Engineer: Which two sequences are we discussing?

Analyst: The target is a YdhG-like domain-containing protein, and the sequence may be only one domain of it. The binder is a nanobody. Both are numbered sequentially along the chains shown, so the nanobody numbers follow no antibody scheme.

Target: MVDKTTDRQAEPRLLSGGNPQIAKGEGDGPVQAYIAAMPGWKSEVGRRLDGLIMRTVPDAHKAVKWNSPLYGMKGDGWFLGIHCFNKYIKVAFFRGAGLKPVPSGESKTAETRYFHIHEEDEIDEAQFTEWVKQASLLPGEKM

Starting binder: QVQLQESGGGLVQPGGSLRLSCAASGTISSRHVMGWYRQAPGKERELVASINVFFDDQYAESVEGRFTISRDNVKNTLYLQMNSLKPEDTAMYYCRDYKTDSWGQGTQVTVSS

A model of the two together, with the target as the first chain:
Amino acid sequence: MVDKTTDRQAEPRLLSGGNPQIAKGEGDGPVQAYIAAMPGWKSEVGRRLDGLIMRTVPDAHKAVKWNSPLYGMKGDGWFLGIHCFNKYIKVAFFRGAGLKPVPSGESKTAETRYFHIHEEDEIDEAQFTEWVKQASLLPGEKM
Amino acid sequence: QVQLQESGGGLVQPGGSLRLSCAASGTISSRHVMGWYRQAPGKERELVASINVFFDDQYAESVEGRFTISRDNVKNTLYLQMNSLKPEDTAMYYCRDYKTDSWGQGTQVTVSS
């Protein structure tokens, strides 16, 4: 009945692209653990994104799956996810093709579109929150 | 439920290559996030690679550049190509389907001189 509870050491492992490896879990705790583990400048951006998402859609549910924070509406699947890469943070809108304007980052699926944030970018918070609002109203990705 | 069965493990010398396969029962699609994990004696099971159409494929730093994850949706099979194998790659390798939270039974990879 031992377990490795603890937290143990200081920081989770990072995967390719510098993405934090965080165990699957529902709720704010795992998401905050991911945000805290984001490398360098990305951690503060993760906090800003989380804050903007939750202010825009206070009823959103969040989890970490596949080492990525996900945000969704209960019963409707996921509308947004976050993933770290070496030079940028990828925000996935799983139904991004249905947003106005359509986020510019193309994906391998017909529906998903990305919004990429680089270190020197100034985040257009109004545009981001408008996308979040729209995305939360579309049927999410059931994953 | 999806049932998963790994194969392709074996004994190989350092520098060698192996290709692991994970056959899935039931239909999987490109939308299933899947991955390979490994567990060496006395260690925790760790993620080696995952294939994820929603974000990108991921690799543990220790295998990046040497291992490649792929899948064949017609054959319903996930692969892990392992090149430049090292003794520290010795482990039981497991396939996982995240959508159904299913695991295979594992296939042993042993890299020794």
């Amino acid at each position: 009945m031992v377990d490795k509870t603890t937290d143990r050491q200081a920081e989770p492992r990072l995967l390719s692209g510098g993405n934090p490896q965080i165990a699957k879990g529902e709720g704010d705790g795992p998401v905050q653990a991911y945000i805290a583990a984001m490398p360098g400048w990305k951690s503060e951006v993760g906090r800003r994104l989380d804050g903007l998402i939750m202010r825009t859609v206070p009823d959103a549910h969040k989890a970490v799956k596949w080492n990525s924070p996900l945000y969704g509406m209960k019963g409707d699947g996921w509308f947004l996810g976050i993933h770290c890469f070496n030079k940028y943070i990828k925000v996935a809108f799983f139904r991004g093709a249905g947003l106005k304007p359509v986020p510019s980052g193309e994906s391998k699926t017909a529906e998903t579109r990305y919004f990429h944030i680089h270190e020197e970018d100034e985040i257009d918070e109004a545009q981001f929150t408008e996308w979040v609002k729209q995305a939360s109203l579309l049927p999410g990705e059931k994953m | 439920q999806v049932q998963l069965q790994e194969s392709g493990g074996g004994l190989v010398q350092p520098g060698g290559s192996l290709r692991l396969s994970c056959a899935a029962s039931g239909t999987i699609s490109s939308r299933h996030v899947m991955g390979w994990y490994r567990q060496a004696p006395g260690k925790e099971r760790e993620l080696v690679a995952s294939i994820n159409v929603f974000f990108d494929d991921q690799y543990a730093e220790s295998v990046e550049g040497r291992f490649t994850i792929s899948r064949d949706n017609v054959k319903n099979t996930l692969y892990l190509q392992m090149n430049s194998l090292k003794p520290e790659d010795t482990a039981m390798y497991y396939c996982r389907d995240y959508k159904t939270d299913s695991w295979g039974q594992g296939t042993q990879v042993t890299v020794s001189s």

Engineer: What does the binding site look like?

Analyst: Target strands supply L15, S16, S68, G81, I82, H83, K90 and A92, a mostly nonpolar surface with polar edges. Target loops add W66, F94, K108 and T109, plus the acids E111 and E141 near M143. On the binder, CDR2 does most of the work: F55 covers the strand surface, F54 reaches F94 and M143, and the backbone of Y59 pairs with target S16. In CDR1, R31 forms salt bridges with E111 and E141.

The structures and the outcomes, whether better, worse or unchanged, are all computational predictions, not laboratory measurements. Whether any of these designs really binds is unknown.

Engineer: Start with the F55G and Y59I mutant, both in CDR2. What do the old residues touch?

Analyst: F55 contacts W66, S68, L70, G81, I82, H83, A92 and F94, and its backbone hydrogen-bonds to K90. Y59 makes backbone hydrogen bonds to S16. The pair is strongly disfavored by the calculation, and the starting design stays the running best. Neither new residue is placed reliably. Glycine has no side chain to cover the nonpolar surface, which probably contributes, but the two effects can't be separated.

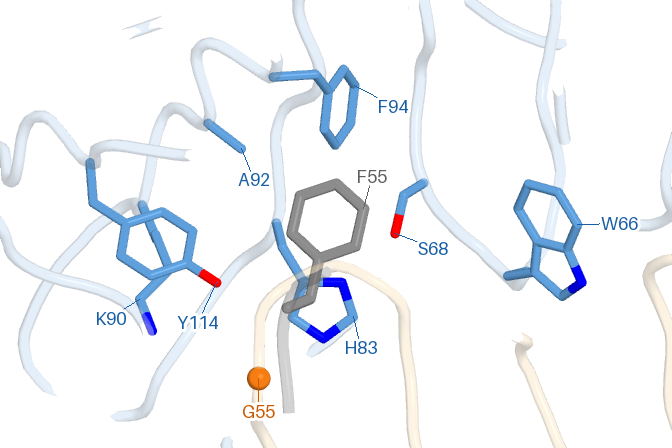
Close-up of F55G, with the old side chain in gray, the new one in orange and target residues W66, S68, H83, K90, A92, F94 and Y114 in blue. Here and below, any dashes link polar atoms that lie close in one sampled model; the text goes by what most predictions agree on, which may be fewer bonds.

Engineer: Next, V53T, F54I and D56N, again in CDR2?

Analyst: In the running best, V53 lies against K108 and T109. F54 touches W66, F94, E141 and M143, with a backbone hydrogen bond to Y114, while D56 rests on F85. Predicted binding is reduced, so the mutant is dropped. T53 loses steady contact, I54 no longer reaches E141 or M143, and N56 still meets F85. R31 also loses both salt bridges, although H32 gains contact with W66 and a hydrogen bond to E141. Isoleucine's smaller, non-aromatic surface may explain part of the loss.

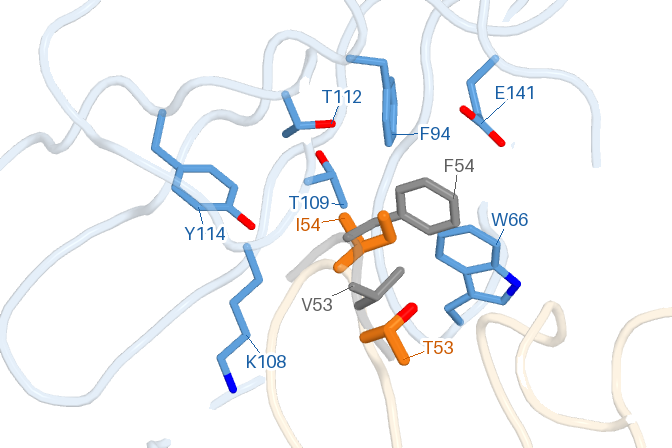
Close-up of F54I and V53T, with target residues W66, F94, K108, T109, T112, Y114 and E141.

Engineer: What about K99L in CDR3, where the lysine sits against M143?

Analyst: This single substitution is computed to be unfavorable, and K99 remains. L99 still touches M143, but elsewhere R31 loses its salt bridge with E111, V53 leaves T109 and F55 leaves L70. The direct contact doesn't explain the drop; giving up a polar side chain here may matter.

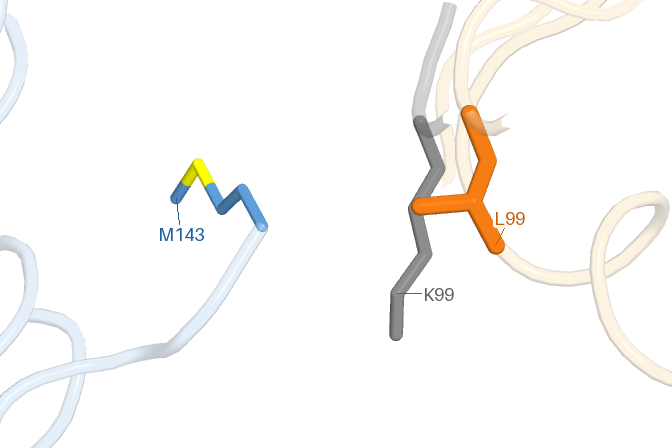
Close-up of K99L, with target residue M143.

Engineer: And N52M in CDR2? N52 touches W66.

Analyst: Predicted binding is reduced by a large margin, so N52 is kept. M52 still meets W66, and D56 even gains a salt bridge with K90. Against that, R31 loses E111, V53 loses T109 and F54 loses W66. Those scattered losses fit the result, but the contacts don't show why methionine would cause them.

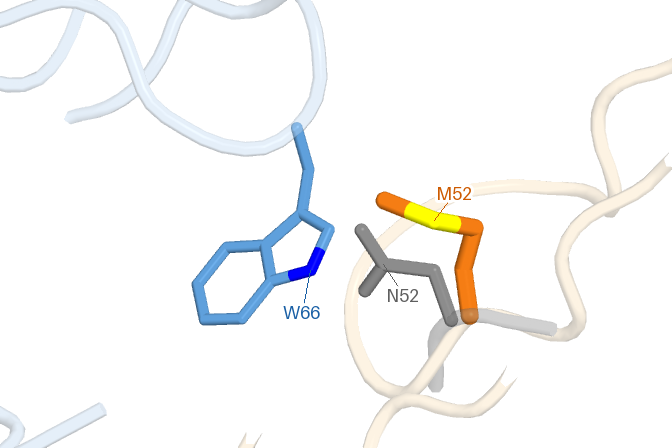
Close-up of N52M, with target residue W66.

Engineer: Y98I is in CDR3, and Y98 also lies on W66. Does isoleucine serve as well?

Analyst: The calculation disfavors it, and the running best is unchanged. I98 keeps its contact with W66, and Q58 gains a hydrogen bond to N67, but F54 and F55 both let go of W66. The contacts alone don't settle the cause.

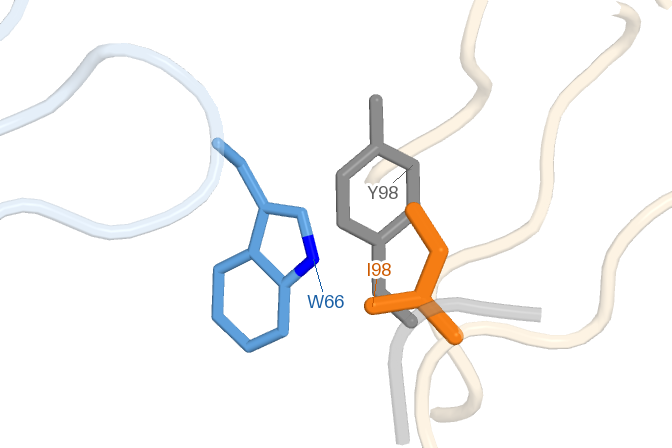
Close-up of Y98I, with target residue W66.

Engineer: Now a triple mutant: H32K in CDR1, N52W in CDR2 and Y98L in CDR3. H32 has no steady contact, while N52 and Y98 both touch W66.

Analyst: Together, these substitutions are computed to be favorable, and the mutant becomes the running best, carrying K32, W52 and L98 forward. W52 covers W66 and also reaches S68 and M143. L98 stays on W66 and adds a backbone hydrogen bond to it, while K32 makes no steady contact. F54 and F55 move off W66, with F54 gaining T112 and F55 trading S68 for K90. Tryptophan's broad aromatic surface is a plausible contributor, but the three effects aren't isolated.

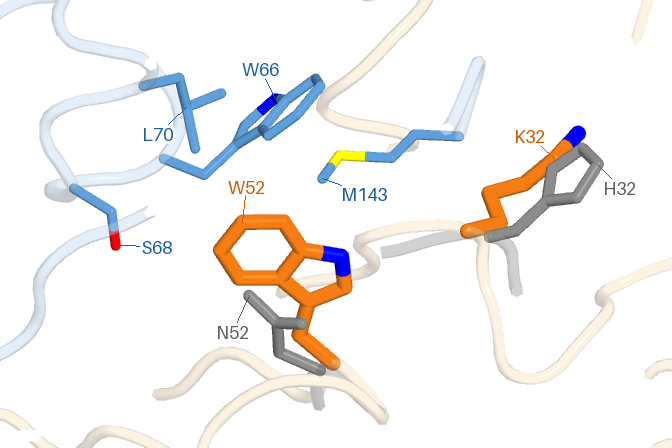
Close-up of N52W and H32K, with target residues W66, S68, L70 and M143.

Engineer: On that background, consider Y59T in CDR2 with D101S in CDR3. Y59 pairs with S16 through its backbone, and D101 forms a salt bridge with K24.

Analyst: The pair is strongly disfavored by the calculation and goes no further. T59 keeps the backbone hydrogen bonds, whereas S101 has no steady contact. K32 picks up a salt bridge with E141, but R31 loses its own there, and V53 leaves T109. Removing D101's charge explains the lost K24 bridge, though not necessarily the size of the drop.

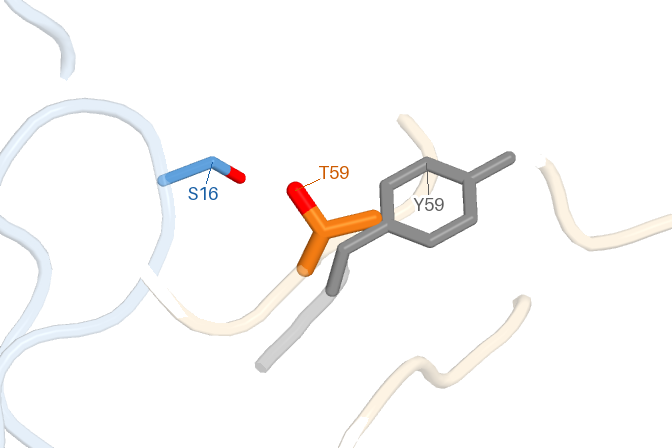
Close-up of Y59T, with target residue S16.

Engineer: Could other aromatics work in CDR2, as in F55Y with Y59W? F55 now touches G81, H83, K90 and A92, and Y59 still pairs with S16.

Analyst: Predicted binding is much reduced, and the running best stands. Y55 contacts H83, F85, K90 and A92 but not G81. W59 keeps the backbone bonds and adds side-chain contact with S16. K32 again replaces R31 at E141. One possible reason is that tyrosine brings a polar hydroxyl to a largely nonpolar surface, but W59 could equally be at fault.

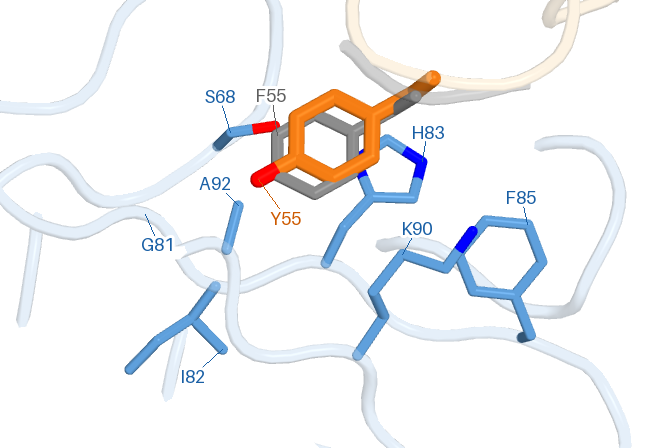
Close-up of F55Y, with target residues S68, G81, I82, H83, F85, K90 and A92.

Engineer: Then F55R and Q58N in CDR2, with K99Y in CDR3. What is being replaced at 58 and 99?

Analyst: Q58 touches L15 and H83 and hydrogen-bonds to N19, H83 and the backbone of S16. K99 touches W66, and its side chain hydrogen-bonds to the backbone of K142 and M143. F55 has the contacts just described. The triple mutant is computed to be highly unfavorable and is set aside. None of the three new residues has a reliable position. Arginine puts a positive charge on a greasy surface near K90, a likely problem, but not one isolated here.

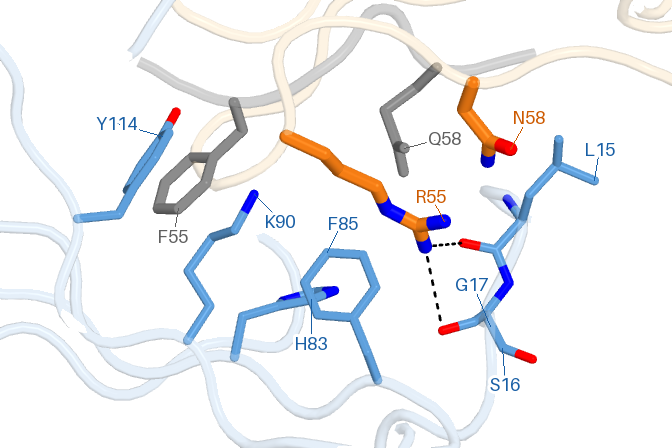
Close-up of F55R and Q58N, with target residues L15, S16, G17, H83, F85, K90 and Y114.

Engineer: How does Q58N fare by itself?

Analyst: Predicted binding is reduced, so Q58 stays. N58 keeps L15 and a hydrogen bond to H83, but loses the bonds to N19 and S16. D101 also loses K24, while F55 gains S68 and I82. Asparagine has the same amide group on a shorter side chain, so reduced reach is a reasonable inference.

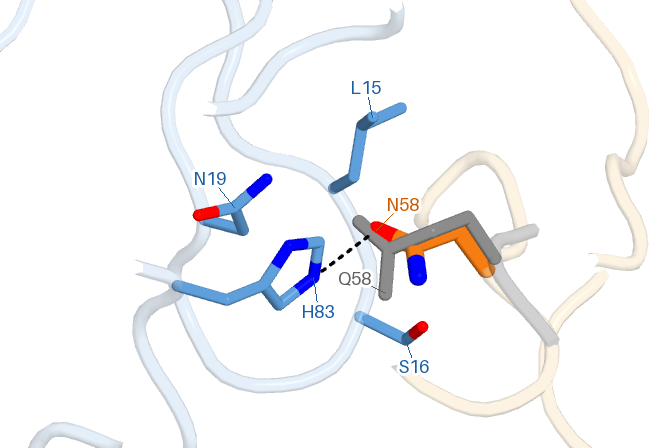
Close-up of Q58N, with target residues L15, S16, N19 and H83.

Engineer: Next is K99Q with T100S, both in CDR3. K99 has the contacts you gave, and T100 has no steady one.

Analyst: This pair is favored by the calculation and becomes the running best, so Q99 and S100 carry forward. Q99 keeps W66 but loses the hydrogen bonds to K142 and M143, and S100 remains without steady contact. F55 gains S68 and I82, even as D101 loses K24. The wider F55 contact may help, but the Q58N mutant shows the same gain and still does worse, so the contacts don't fully explain the improvement.

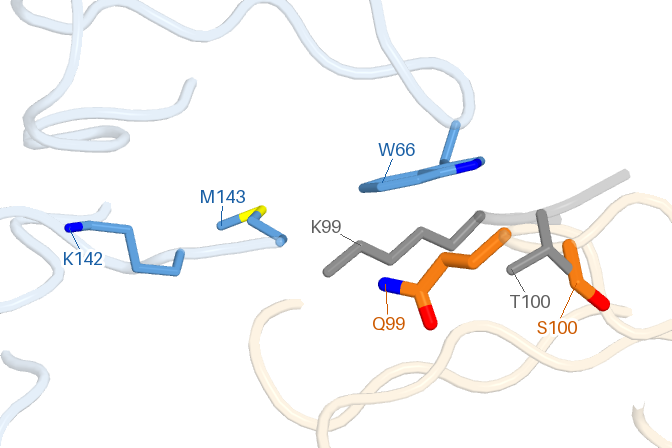
Close-up of K99Q and T100S, with target residues W66, K142 and M143.

Engineer: What of F55Y, Q58A and Y59K together in CDR2?

Analyst: In the running best, F55 covers S68, G81, I82, H83, K90 and A92. Q58 touches L15 and H83 and hydrogen-bonds to N19, and Y59 both contacts S16 and pairs with its backbone. The calculation strongly disfavors the combination, which is discarded. No new residue is placed with confidence. Alanine can't replace glutamine's hydrogen bonds, a probable cost, though its share is unknown.

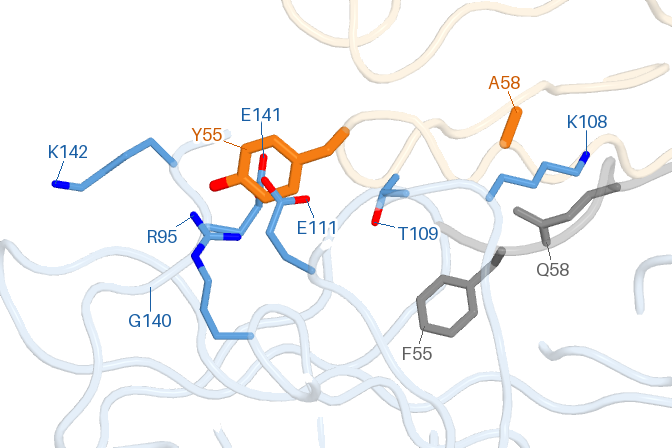
Close-up of F55Y and Q58A, with the variant laid onto the earlier design's pose and target residues R95, K108, T109, E111, G140, E141 and K142.

Engineer: And F54W, D56G and Q58D, also in CDR2? F54 now touches F94, T112, E141 and M143, with its backbone bonded to Y114, and D56 sits on F85.

Analyst: Predicted binding falls sharply, and the running best is retained. The whole pose shifts. W54 reaches W66, F94, E141 and M143 but loses the Y114 bond, G56 only grazes F85 and Y114, and D58 moves from L15 and H83 to F85. R31 loses both salt bridges. Aspartate is shorter than glutamine and adds a negative charge, which may weaken position 58, but three changes are mixed here.

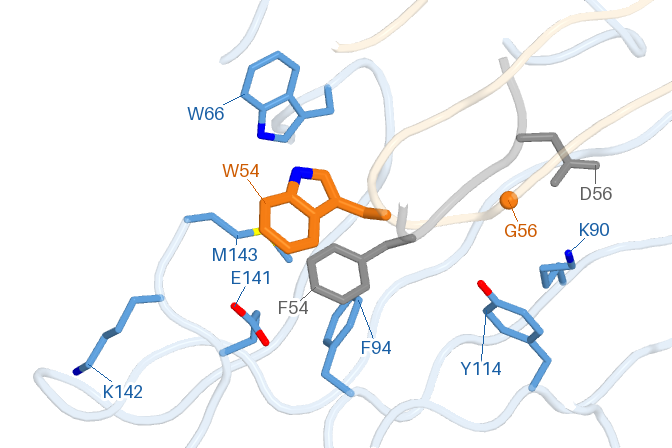
Close-up of F54W and D56G, with target residues W66, K90, F94, Y114, E141, K142 and M143.

Engineer: Does slightly more bulk help in V33I, in CDR1, with V53I, in CDR2? V33 touches W66, and V53 touches K108 and T109.

Analyst: The pair is computed to be unfavorable and isn't kept. I33 stays on W66, but I53 has only faint contact with T109 and Y114. K32 gains a salt bridge with E141 and a hydrogen bond to the backbone of K142, while R31 loses both of its salt bridges. The extra bulk at 53 may fit less well, though V33I can't be ruled out.

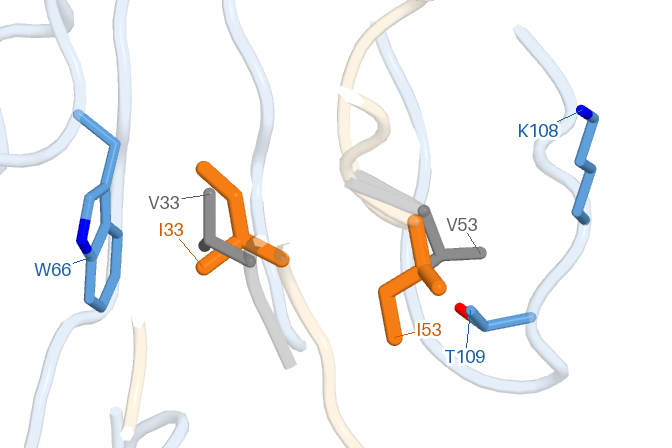
Close-up of V53I and V33I, with target residues W66, K108 and T109.

Engineer: F54D and F55W alter the two CDR2 phenylalanines, whose contacts you've described. What happens?

Analyst: Predicted binding is greatly reduced, so both phenylalanines remain. D54 keeps the backbone bond to Y114 but loses the side-chain contacts and sits near the like charge of E141. W55 still covers S68, G81, H83 and A92, and adds F94. The acid near E141 is a likely liability, though F55W may also contribute.

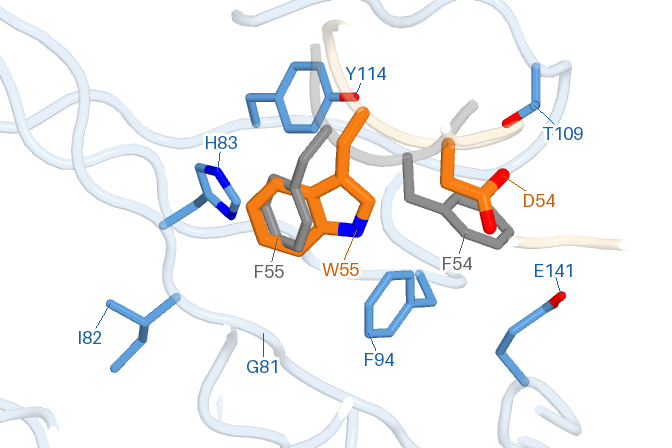
Close-up of F55W and F54D, with target residues G81, I82, H83, F94, T109, Y114 and E141.

Engineer: Y59G alone, then. Y59 contacts S16 and pairs with its backbone.

Analyst: The single substitution is strongly disfavored by the calculation, and Y59 stays. G59 has only a slight contact with F85, the S16 pairing is gone, and the pose shifts. R31 loses both salt bridges, though K32 gains one with E141. Losing the tyrosine side chain, and with it a firm hold at S16, is the likely reason.

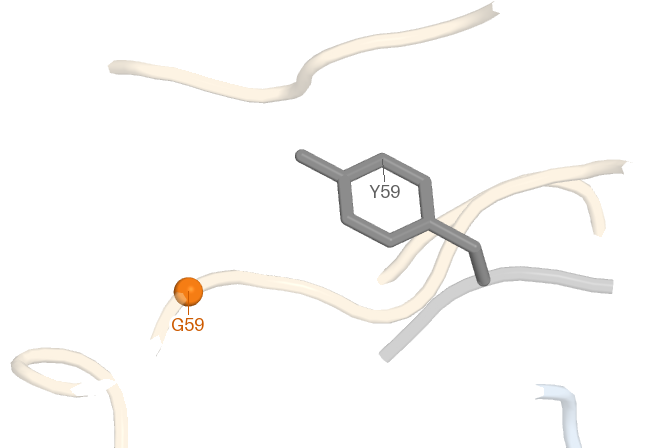
Close-up of Y59G, with the old binder laid onto the new pose and no target residue close enough to be drawn.

Engineer: What about D56G alone? D56 lies against F85.

Analyst: It is computed to be favorable and becomes the running best. G56 makes no steady contact, and no other contact change is listed. A charged aspartate against greasy F85 may have been a poor match, so losing that contact could cost little.

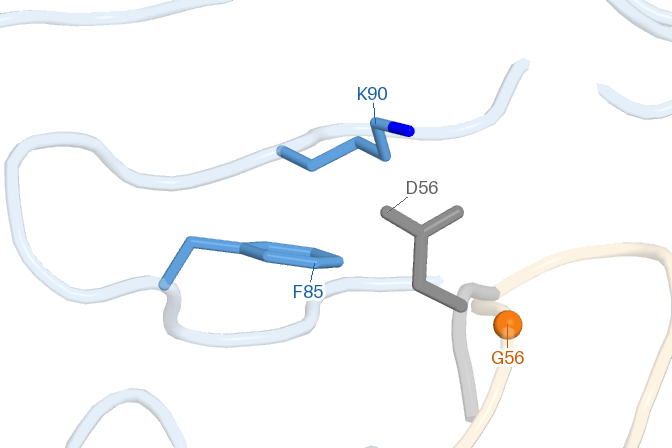
Close-up of D56G, with target residues F85 and K90.

Engineer: Which design is best overall, and how does it compare with the start?

Analyst: It is this D56G mutant, which also carries K32, W52, L98, Q99 and S100. Its predicted binding is much improved over the starting design, and its modelled interface is confident.

Best design: QVQLQESGGGLVQPGGSLRLSCAASGTISSRKVMGWYRQAPGKERELVASIWVFFGDQYAESVEGRFTISRDNVKNTLYLQMNSLKPEDTAMYYCRDLQSDSWGQGTQVTVSS

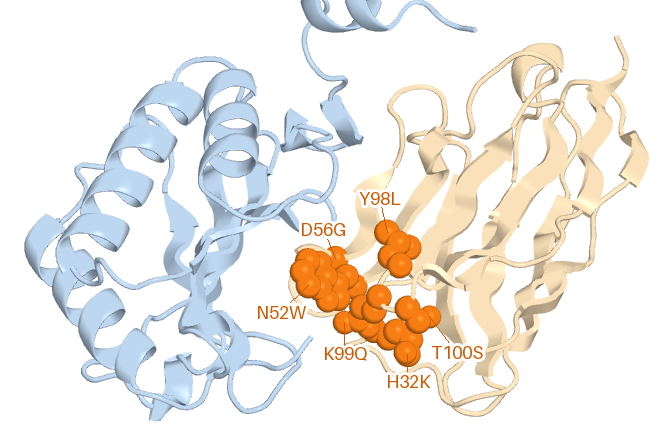
The whole final complex, with the target in pale blue, the binder in pale orange and the side chains that differ from the start as orange spheres.

Engineer: So what does this target want from a binder?

Analyst: The predictions favor a CDR2 built around phenylalanine at 55, facing S68, G81, I82, H83, K90 and A92. Glycine, arginine, tyrosine and tryptophan all appear there in much weaker mutants, though always alongside other changes. Phenylalanine also looks best at 54, near F94 and M143; an acid beside E141 is best avoided.

Tyrosine at 59 is the clearest anchor. Glycine alone is costly, and every mutant with another residue there does far worse. At 58, glutamine's length and amide suit L15, N19 and H83, and even asparagine alone is worse. Valine at 53 seems to suit K108 and T109, on less certain evidence.

Against W66, the favored set is tryptophan at 52, leucine at 98 and glutamine at 99. W52 and L98 arrive together, as do Q99 and S100, so their separate worth is unproven. Methionine at 52, isoleucine at 98 and leucine at 99 each do worse alone, in the backgrounds where they are tried. At 56, glycine is preferred over aspartate.

R31 is never varied, but its positive charge suits E111 and E141, and several weaker mutants lose those bridges. The D101 bridge to K24 looks less essential, since a favorable mutant loses it. The broader lesson is that keeping a contact isn't enough: several weaker mutants still touch the same target residue, so the fit of the whole loop probably matters too.